# Interface mutations in an antibody Fv against an ABC transporter substrate-binding protein

The starting design was an antibody Fv set against a largely helical face of a Bacillota ABC transporter substrate-binding protein.

Target: MKVKLQEVLEALDGAGVDMEYYYDTKNEEILMIFDGMVNGETDPELIEDIEEGFIEDYIPLPRQYDMNEYRMMEEFIYDLPAGRAQDALDAAIRGKGAFRRFKDRLYDFDLQEKWYKYRDDCYEQIARDWCERFGIEIEE

Starting Fv: VH: QVKLQQSGAEFVKAGASVKLSCKTSGYSYTSLFTHWVKQSPGQGLEWIGEIVKYNRLANYNQKFKGKATLTVDKSSSTAYMHLNSLTSEDSAVYYCTSVGLLYASWGQGTTVTVSS VL: DIELTQSPLSLPVSLGDQASISCTSSQSLVRSVGFTYLHWYLQKPGQSPKLLIYTVKYRDSGVPDRFSGSGSGTDFTLKISRVEAADLGIYFCSQYIKGTLTFGGGTKLEIK

Co-folded model of the target and the binder:
């Protein structure tokens, strides 16, 4: 079984509450399921096949919950030097609206590139771990 | 948050067999993988093997091949370990665990006591 | 196969002491993008092992900041800055590669 790493990373980045991604082991392709459609098309037979073949033919990709981006934000902040940036980011992730405030503070302290590098590394590690555990060969 | 619930303590005679269970719950792809670990009195942790719910394949520590058989019931999210030909050396606490990058979840353990 | 060697096997301390536990791997544990799947567990009597530190240095939720992990490649260290009674028990390092778990032999942290 083979998959392009970039396709896995794009699916992980696109994953949401209502979007689920599966690897089709027969066709070696990633399927997106959203609003009862597969790759934007109504296909109730394919949805049923995915549900019945979940364990053998269709491998679930990590979902948004599995990536736990909030914890990635906490770890990023923990690794910053003590100071105004760390304090402001720590305050920003508390309570409702945490992701937006976190991004705003990253901009204020010129930490956007450092954060996205860290986040991309975490996502890549999750993608490679997922592939390894299911025996999927990565094509770089 | 993957949770693992193990079956109760076993008290068996030497030469018998036992089947232990581990039910997983929670929404994570890591719940598709169940490891089994042995802890004998006064000893460390020994990895027995892994059962993969996805394809029902097991990977074994060579030391436990022939002693342990790992199976899974896909519909109930339950993994099983069968231990055959029990001896006093098999008396231990047996754990199931799911291991991920960001966490590890362990069952509460099942004590197996083998009498002569 | 990967082997993990812990040192010391027994670490007697007084409450309030600093403690240091070593874990050495027979092979480098560095993975893609530099991450390392080296974990530390604490097991108290009658309990299952509980995750303490994951991926070398990150404390699990609820773990006090007196615990710290460090290391790279083959050599890893767990430090406790001020030992409390709740910290007593057996510490294990572990690693995971391709569905295989490996455990260190354990370090018993106990009162002198």
């Amino acid at each position: 079984m083979k998959v392009k790493l970039q396709e896995v990373l794009e699916a992980l980045d696109g994953a949401g509450v209502d979007m689920e991604y599966y690897y089709d082991t027969k066709n070696e392709e990633i399927l997106m399921i959203f609003d009862g459609m597969v790759n934007g098309e109504t296909d109730p037979e394919l949805i049923e096949d995915i549900e019945e073949g979940f364990i053998e033919d269709y491998i679930p990709l990590p979902r948004q919950y599995d990536m736990n981006e909030y914890r990635m934000m906490e770890e990023f902040i923990y690794d910053l030097p003590a100071g105004r940036a760390q304090d402001a980011l720590d305050a920003a992730i508390r309570g409702k609206g945490a992701f937006r405030r976190f991004k705003d503070r990253l901009y204020d302290f010129d930490l956007q590139e450092k954060w996205y590098k860290y986040r991309d590394d975490c996502y890549e590690q999750i993608a490679r771990d997922w592939c390894e555990r299911f025996g999927i060969e990565i094509e770089e | 948050q993957v949770k693992l619930q193990q079956s109760g303590a076993e008290f068996v005679k030497a030469g018998a067999s036992v089947k232990l269970s581990c039910k997983t719950s929670g929404y994570s792809y890591t719940s598709l993988f169940t490891h089994w670990v042995k802890q004998s009195p006064g000893q460390g942790l020994e990895w027995i093997g892994e059962i993969v719910k996805y394809n029902r394949l097991a990977n074994y520590n060579q030391k436990f091949k022939g002693k342990a058989t790992l199976t899974v019931d896909k519909s109930s999210s339950t993994a099983y370990m069968h231990l055959n030909s029990l001896t006093s050396e098999d008396s231990a606490v047996y754990y199931c665990t799911s291991v991920g990058l960001l966490y590890a979840s362990w069952g509460q353990g099942t004590t197996v006591t083998v009498s002569s | 196969d990967i082997e993990l060697t812990q040192s010391p096997l027994s670490l007697p301390v007084s409450l309030g002491d600093q403690a240091s536990i070593s874990c050495t791997s027979s092979q480098s544990l560095v993975r893609s993008v530099g991450f390392t799947y080296l974990h530390w567990y604490l097991q108290k009597p009658g309990q299952s092992p509980k995750l303490l530190i994951y991926t070398v240095k990150y404390r699990d939720s609820g773990v006090p900041d007196r615990f710290s992990g460090s290391g790279s490649g083959t050599d890893f260290t767990l430090k406790i800055s001020r030992v409390e009674a709740a910290d007593l028990g057996i510490y294990f390092c572990s690693q995971y590669i391709k569905g295989t778990l490996t455990f260190g032999g354990g370090t018993k942290l106990e009162i002198k």

Residues were numbered sequentially along each chain rather than by an antibody scheme. All structures and binding outcomes were computed predictions, not measurements.

Heavy-chain CDR1 and CDR2 covered a hydrophobic patch comprising target Ile59, Pro60, Pro62, Trp130 and Phe134, while both CDR3 loops reached target Arg133. Light-chain CDR1 lay along the target helix carrying Gln125, and light-chain CDR2 faced target Glu75, Tyr78 and Asp79. Each step modified the best design so far, termed the incumbent.

## The CDR3 loops

Step 1, heavy-chain Leu102→Phe/light-chain Ser32→Thr, was a predicted improvement on the starting design. Heavy-chain Leu102 had hydrogen-bonded to target Arg71 through its backbone, whereas the larger Phe packed against target Asp66, Met67 and Asn68. Light-chain Ser32 had grazed target Arg128, and Thr made no persistent contact. Added packing may have helped, but neither mutation was tested alone. Both were carried forward.

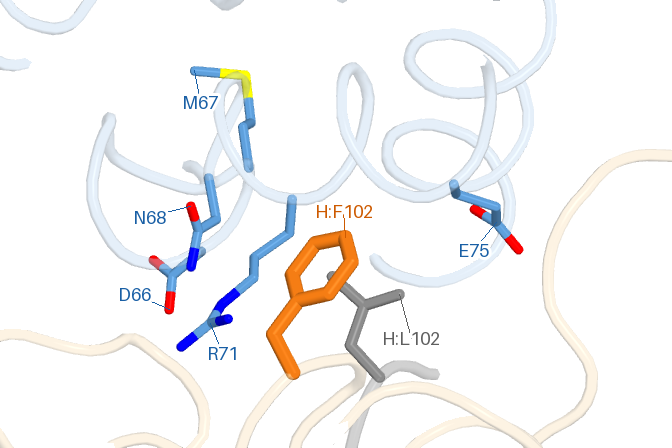
Heavy-chain Leu102→Phe, with the old side chain gray, the new one orange, and target residues including Asp66, Met67 and Asn68 blue. Only one of the repeated predictions is pictured each time, with dashes for its possible hydrogen bonds; the text follows the consensus of the predictions, so the two can differ.

In step 2, light-chain Gly99→Tyr was predicted to weaken the interaction greatly. Gly had only skirted target Arg133. Tyr packed on target Glu132 and Arg133, while light-chain Lys98 lost its contact with that glutamate. The loop may have needed glycine's small size or backbone freedom, and the incumbent was retained.

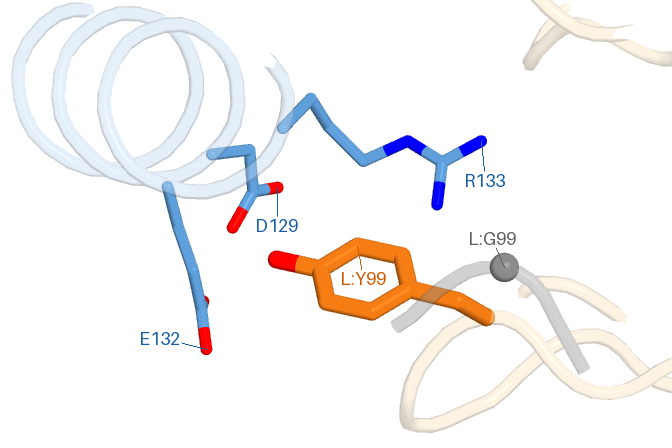
Light-chain Gly99→Tyr beside target Asp129, Glu132 and Arg133.

## Heavy-chain CDR1 and CDR2

Our model estimated that step 3, heavy-chain Tyr27→Gln/Ser28→His, sharply diminished binding. Tyr27 had packed on target Arg63 and Tyr65 and formed a backbone hydrogen bond with Arg63, which Gln scarcely reached. His kept the serine's hydrogen bond to target Asp66 and its packing on Tyr65. Loss of the aromatic ring was a plausible cause, although the mutations were not separated. Neither was kept.

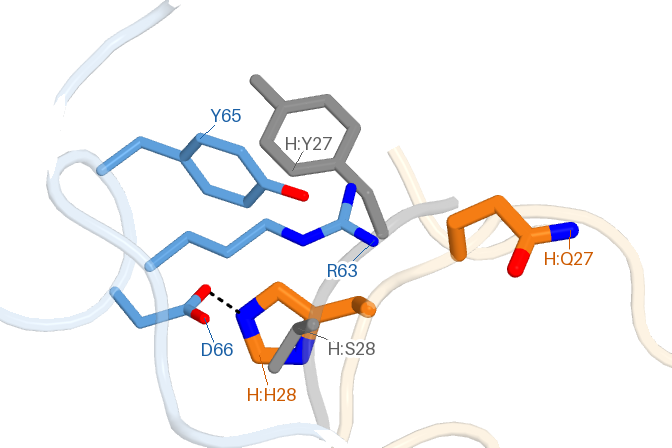
Heavy-chain Tyr27→Gln/Ser28→His near target Arg63, Tyr65 and Asp66.

For the heavy-chain Thr30→Ile variant in step 4, predicted binding improved. Neither side chain contacted the target consistently. Elsewhere, heavy-chain Phe102 gained packing on target Ile126 and a backbone hydrogen bond to target Arg71, so the more hydrophobic residue may have acted indirectly, through loop positioning. This variant became the incumbent.

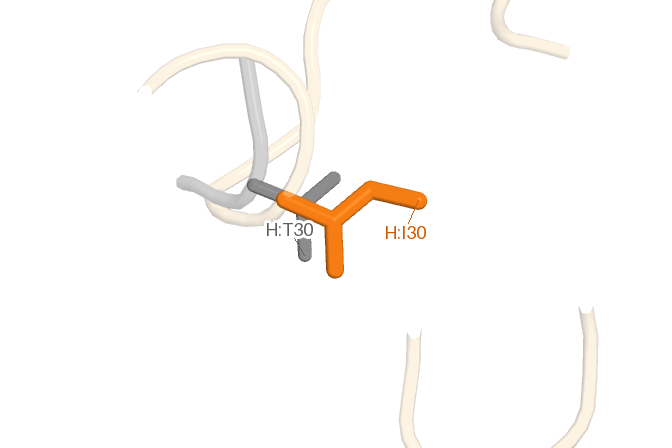
Heavy-chain Thr30→Ile, with no target residue near enough to show.

The heavy-chain Asn55→Ala mutation in step 5 boosted predicted affinity. This CDR2 position made no stable target contact before or after. Heavy-chain Val99 gained a backbone hydrogen bond to target Arg133, while heavy-chain Phe102 lost its bond to target Arg71. These exchanges did not clearly explain the gain. The alanine was carried forward.

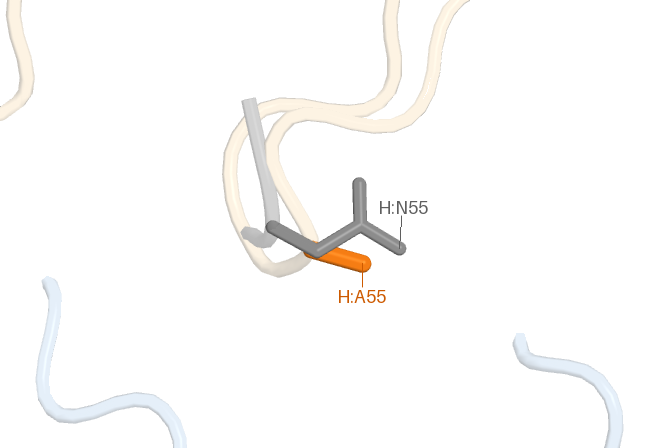
Heavy-chain Asn55→Ala, with no target residue within drawing range.

## Around target Asp79, Arg133 and Phe134

Step 6, light-chain Tyr58→Val, was a large predicted regression from the incumbent. The CDR2 tyrosine had packed on target Glu75, Tyr78 and Asp79 and hydrogen-bonded to target Asp79 and Tyr118. Val, shorter and without a hydroxyl, kept only the Glu75 packing. The site appeared to need both reach and hydrogen bonding, and Tyr was retained.

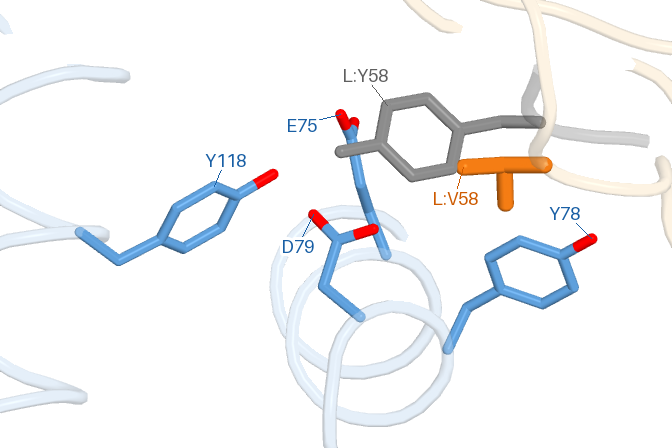
Light-chain Tyr58→Val among target Glu75, Tyr78, Asp79 and Tyr118.

In step 7, light-chain Tyr96→Gly markedly weakened the modelled interaction. The CDR3 ring had rested against target Arg133, and Gly made no lasting contact. The Fv shifted, and heavy-chain Val99 lost its hydrogen bond to the same arginine. Aromatic rings pair well with arginine, and this one probably helped fix the pose. The mutation was discarded.

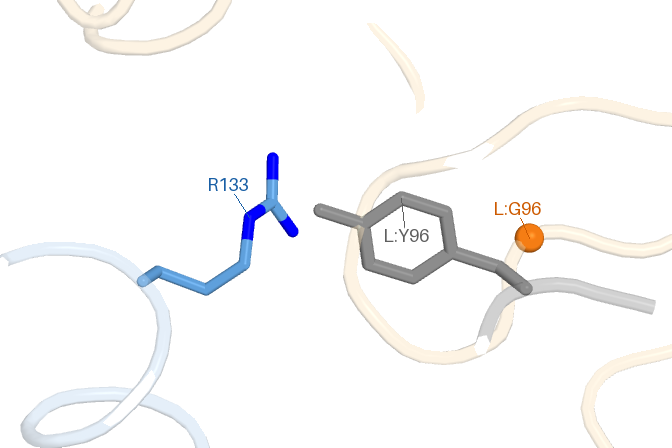
Light-chain Tyr96→Gly next to target Arg133.

Our model estimated that step 8, heavy-chain Gly100→Glu, greatly diminished binding. Where the CDR3 glycine had brushed target Arg133, Glu formed a salt bridge. However, the pose moved, and heavy-chain Phe102 lost target Ile126 while light-chain Val33 lost target Glu124. Accommodating a side chain here apparently cost more than the charge pair returned, and the incumbent stood.

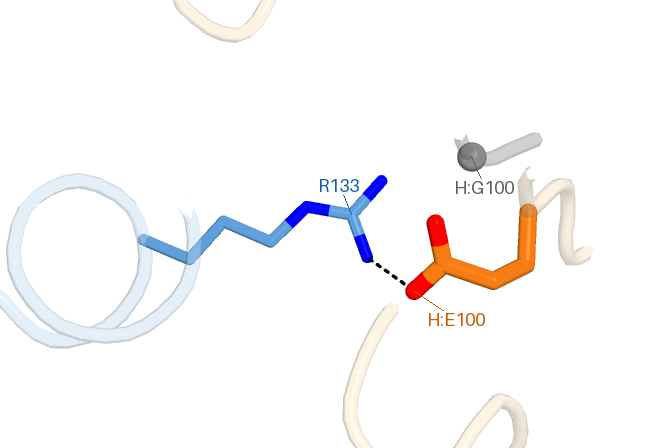
Heavy-chain Gly100→Glu next to target Arg133.

For the heavy-chain Tyr54→Trp variant in step 9, predicted binding was about unchanged. Tyr had packed on target Ile59 and Phe134, and Trp kept only Phe134, while heavy-chain Leu101 gained packing on target Ile126 and Asp129. This edge of the hydrophobic patch seemed to accept either ring. The incumbent kept Tyr.

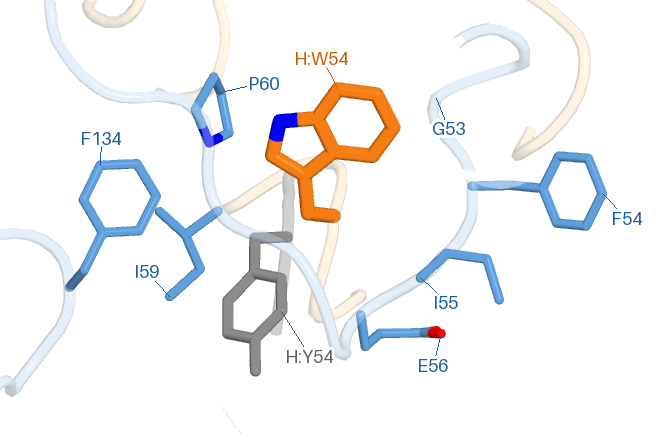
Heavy-chain Tyr54→Trp near target Ile59, Pro60 and Phe134.

The light-chain Tyr54→His/Tyr96→Ile mutations in step 10 severely compromised predicted affinity. The framework Tyr54 had packed on target Arg71 and Glu75 and hydrogen-bonded to Glu75, whereas the smaller His only grazed Arg71. Ile at light-chain position 96 made little contact with target Arg133, consistent with the earlier loss of that ring. Their separate contributions were unresolved, and neither was kept.

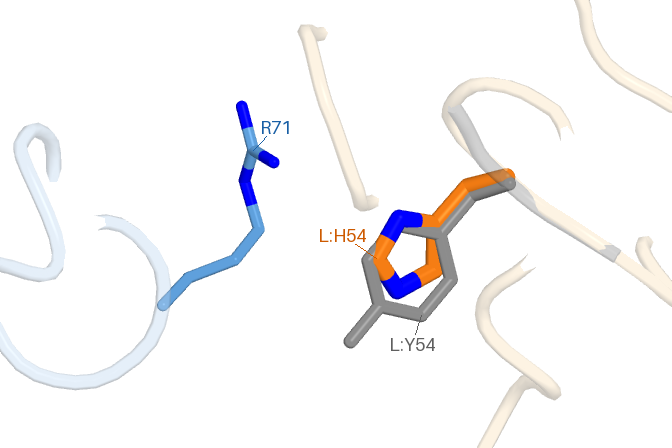
Light-chain Tyr54→His near target Arg71, with the old binder superposed on the new pose.

## Aromatic positions and their neighbours

Step 11, heavy-chain Phe102→Glu, was a large predicted regression. In the incumbent, Phe packed on target Arg71 and Ile126, but with Glu the complex could not be modelled reliably. A carboxylate probably suited this partly hydrophobic site poorly, despite the nearby arginine. Phe was retained.

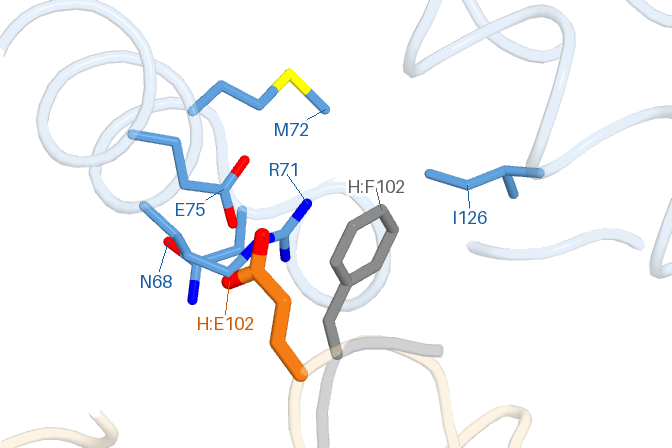
Heavy-chain Phe102→Glu, placed on the incumbent's pose, near target Arg71, Met72, Glu75 and Ile126.

In step 12, light-chain Phe35→Asp was predicted to weaken the interaction severely. The CDR1 phenylalanine had packed on target Tyr118, Asp121, Cys122 and Gln125, and the variant gave no dependable pose. Asp offered little packing surface and would have placed negative charge near target Asp121, either of which could explain the loss. It was not kept.

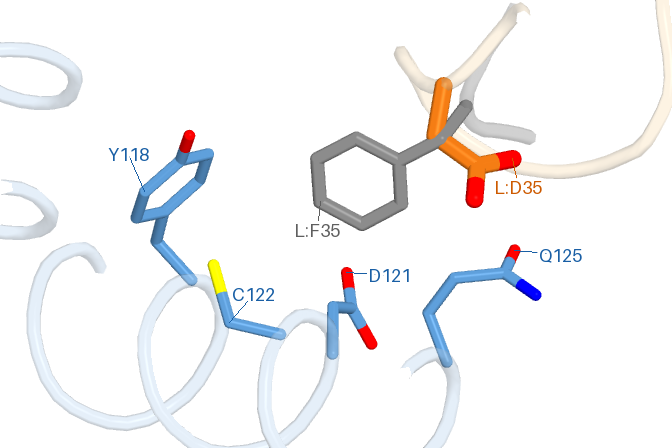
Light-chain Phe35→Asp, placed on the incumbent's pose, beside target Tyr118, Asp121, Cys122 and Gln125.

Our model estimated that step 13, heavy-chain Val99→Ala/light-chain Tyr54→Phe, greatly diminished binding. The variant's placement was too uncertain to assign contacts. Phe lacked the hydroxyl suited to bonding target Glu75, while Ala might have altered the CDR3 backbone that bonded target Arg133. Neither could be blamed individually, and both were discarded.

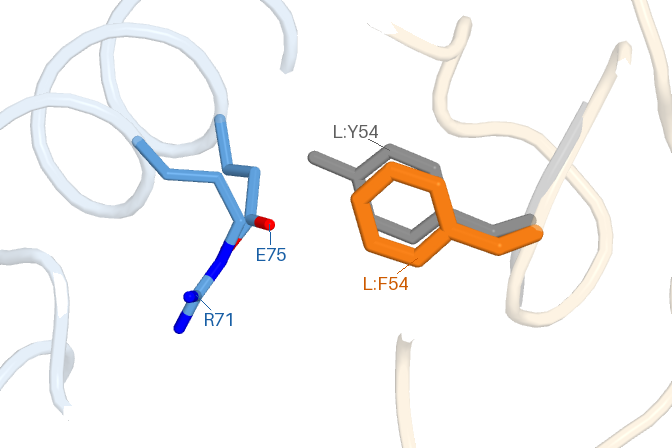
Light-chain Tyr54→Phe, placed on the incumbent's pose, near target Arg71 and Glu75.

For the light-chain Phe35→Arg variant in step 14, predicted binding stayed about level. Arg kept the packing on target Gln125 and replaced the ring's other contacts with hydrogen bonds to target Tyr118 and Gln125 and a salt bridge to target Glu75. It also approached the like-charged target Arg71. The polar gains seemingly balanced lost packing and repulsion, so an aromatic ring was not essential. The incumbent was unchanged.

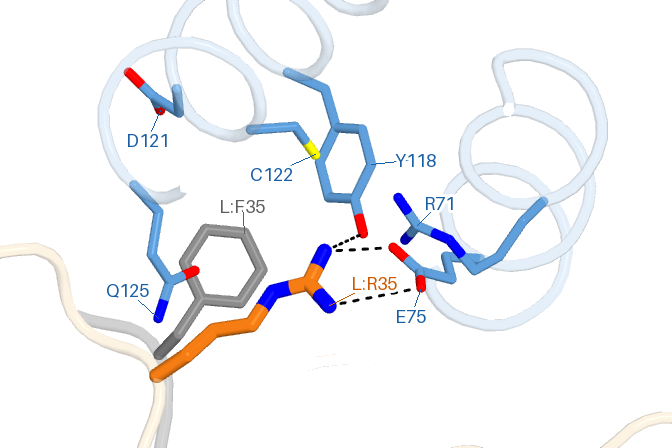
Light-chain Phe35→Arg among target Arg71, Glu75, Tyr118 and Gln125.

The heavy-chain Tyr29→Arg mutation in step 15 badly compromised predicted affinity. Tyr had packed on target Pro62, Asp66 and Trp130, and no trustworthy pose emerged with Arg. A flexible, charged side chain was probably a poor substitute for a ring against proline and tryptophan. Tyr was retained.

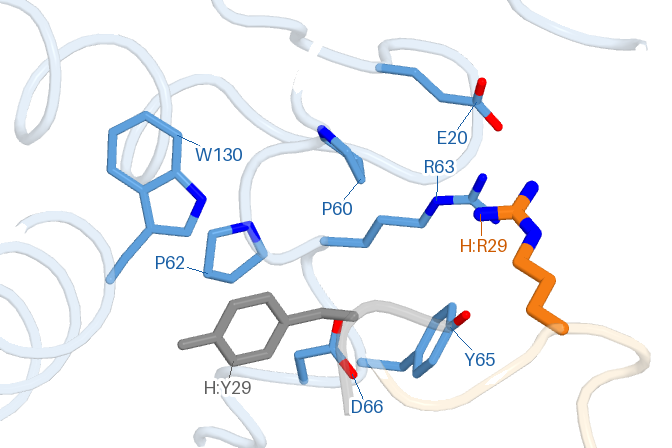
Heavy-chain Tyr29→Arg, placed on the incumbent's pose, near target Pro62, Asp66 and Trp130.

Step 16, light-chain Lys57→Arg, was a large predicted regression. Both residues packed on target Tyr78, but the salt bridge moved from target Asp79 to Glu75. Heavy-chain Val99 and Phe102 also lost their contacts with target Arg133 and Ile126, respectively. Geometry therefore seemed to matter as well as charge, and Lys stayed.

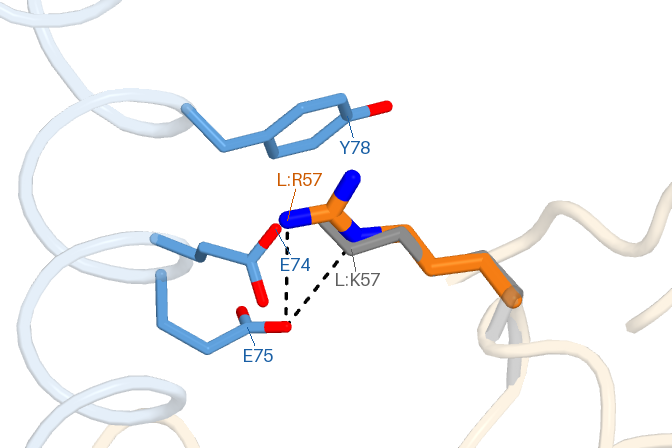
Light-chain Lys57→Arg near target Glu75 and Tyr78, with the old binder superposed on the new pose.

In step 17, light-chain Phe35→Trp greatly weakened the modelled interaction. Trp kept the packing on target Cys122 and Gln125 but lost target Tyr118 and Asp121, and light-chain Val33 also lost Asp121. The rigid, wider ring may have fitted poorly where Phe and the flexible Arg were accommodated. The mutation was discarded.

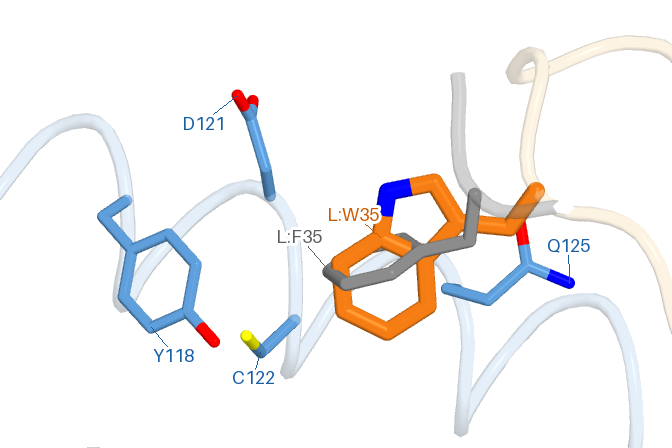
Light-chain Phe35→Trp beside target Tyr118, Asp121, Cys122 and Gln125.

## The assembled interface

The best design arose in step 5 and combined heavy-chain Thr30→Ile/Asn55→Ala/Leu102→Phe with light-chain Ser32→Thr. Its interface was modelled confidently, and it was predicted to bind far better than the starting Fv.

Final Fv: VH: QVKLQQSGAEFVKAGASVKLSCKTSGYSYISLFTHWVKQSPGQGLEWIGEIVKYARLANYNQKFKGKATLTVDKSSSTAYMHLNSLTSEDSAVYYCTSVGLFYASWGQGTTVTVSS VL: DIELTQSPLSLPVSLGDQASISCTSSQSLVRTVGFTYLHWYLQKPGQSPKLLIYTVKYRDSGVPDRFSGSGSGTDFTLKISRVEAADLGIYFCSQYIKGTLTFGGGTKLEIK

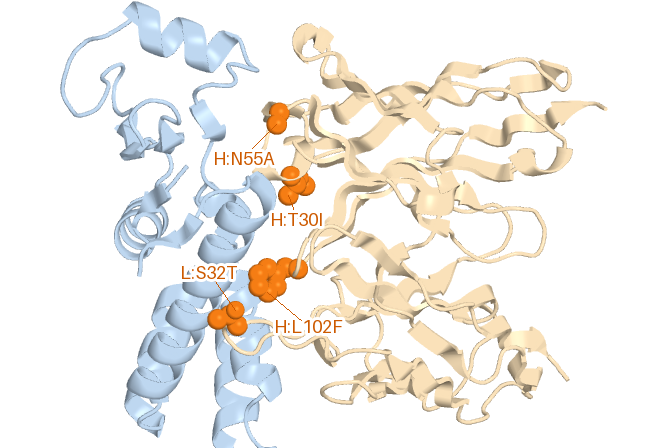
The whole final complex, with the target pale blue, the binder pale orange and side chains that differ from the start as orange spheres.

The predictions favored aromatic rings at heavy-chain 29 against target Pro62 and Trp130, heavy-chain 102 against target Arg71 and Ile126, and light-chain 96 against target Arg133. Heavy-chain 54 accepted Tyr or Trp against target Phe134, and light-chain 35 accepted Phe or Arg beside target Gln125. The acidic stretch at target Glu75 and Asp79 was best served by light-chain Lys57 and Tyr58. Paired mutations gave weaker support for keeping heavy-chain Tyr27 and Val99 and light-chain Tyr54. Away from direct contact, nonpolar Ile and Ala were preferred at heavy-chain 30 and 55.

The predictions disfavored Glu at heavy-chain 102, Arg at heavy-chain 29 or light-chain 57, Asp or Trp at light-chain 35, and large side chains in place of heavy-chain Gly100 or light-chain Gly99. Overall, they favored preserving well-fitted rings and the CDR3 glycines over adding a salt bridge or extra bulk.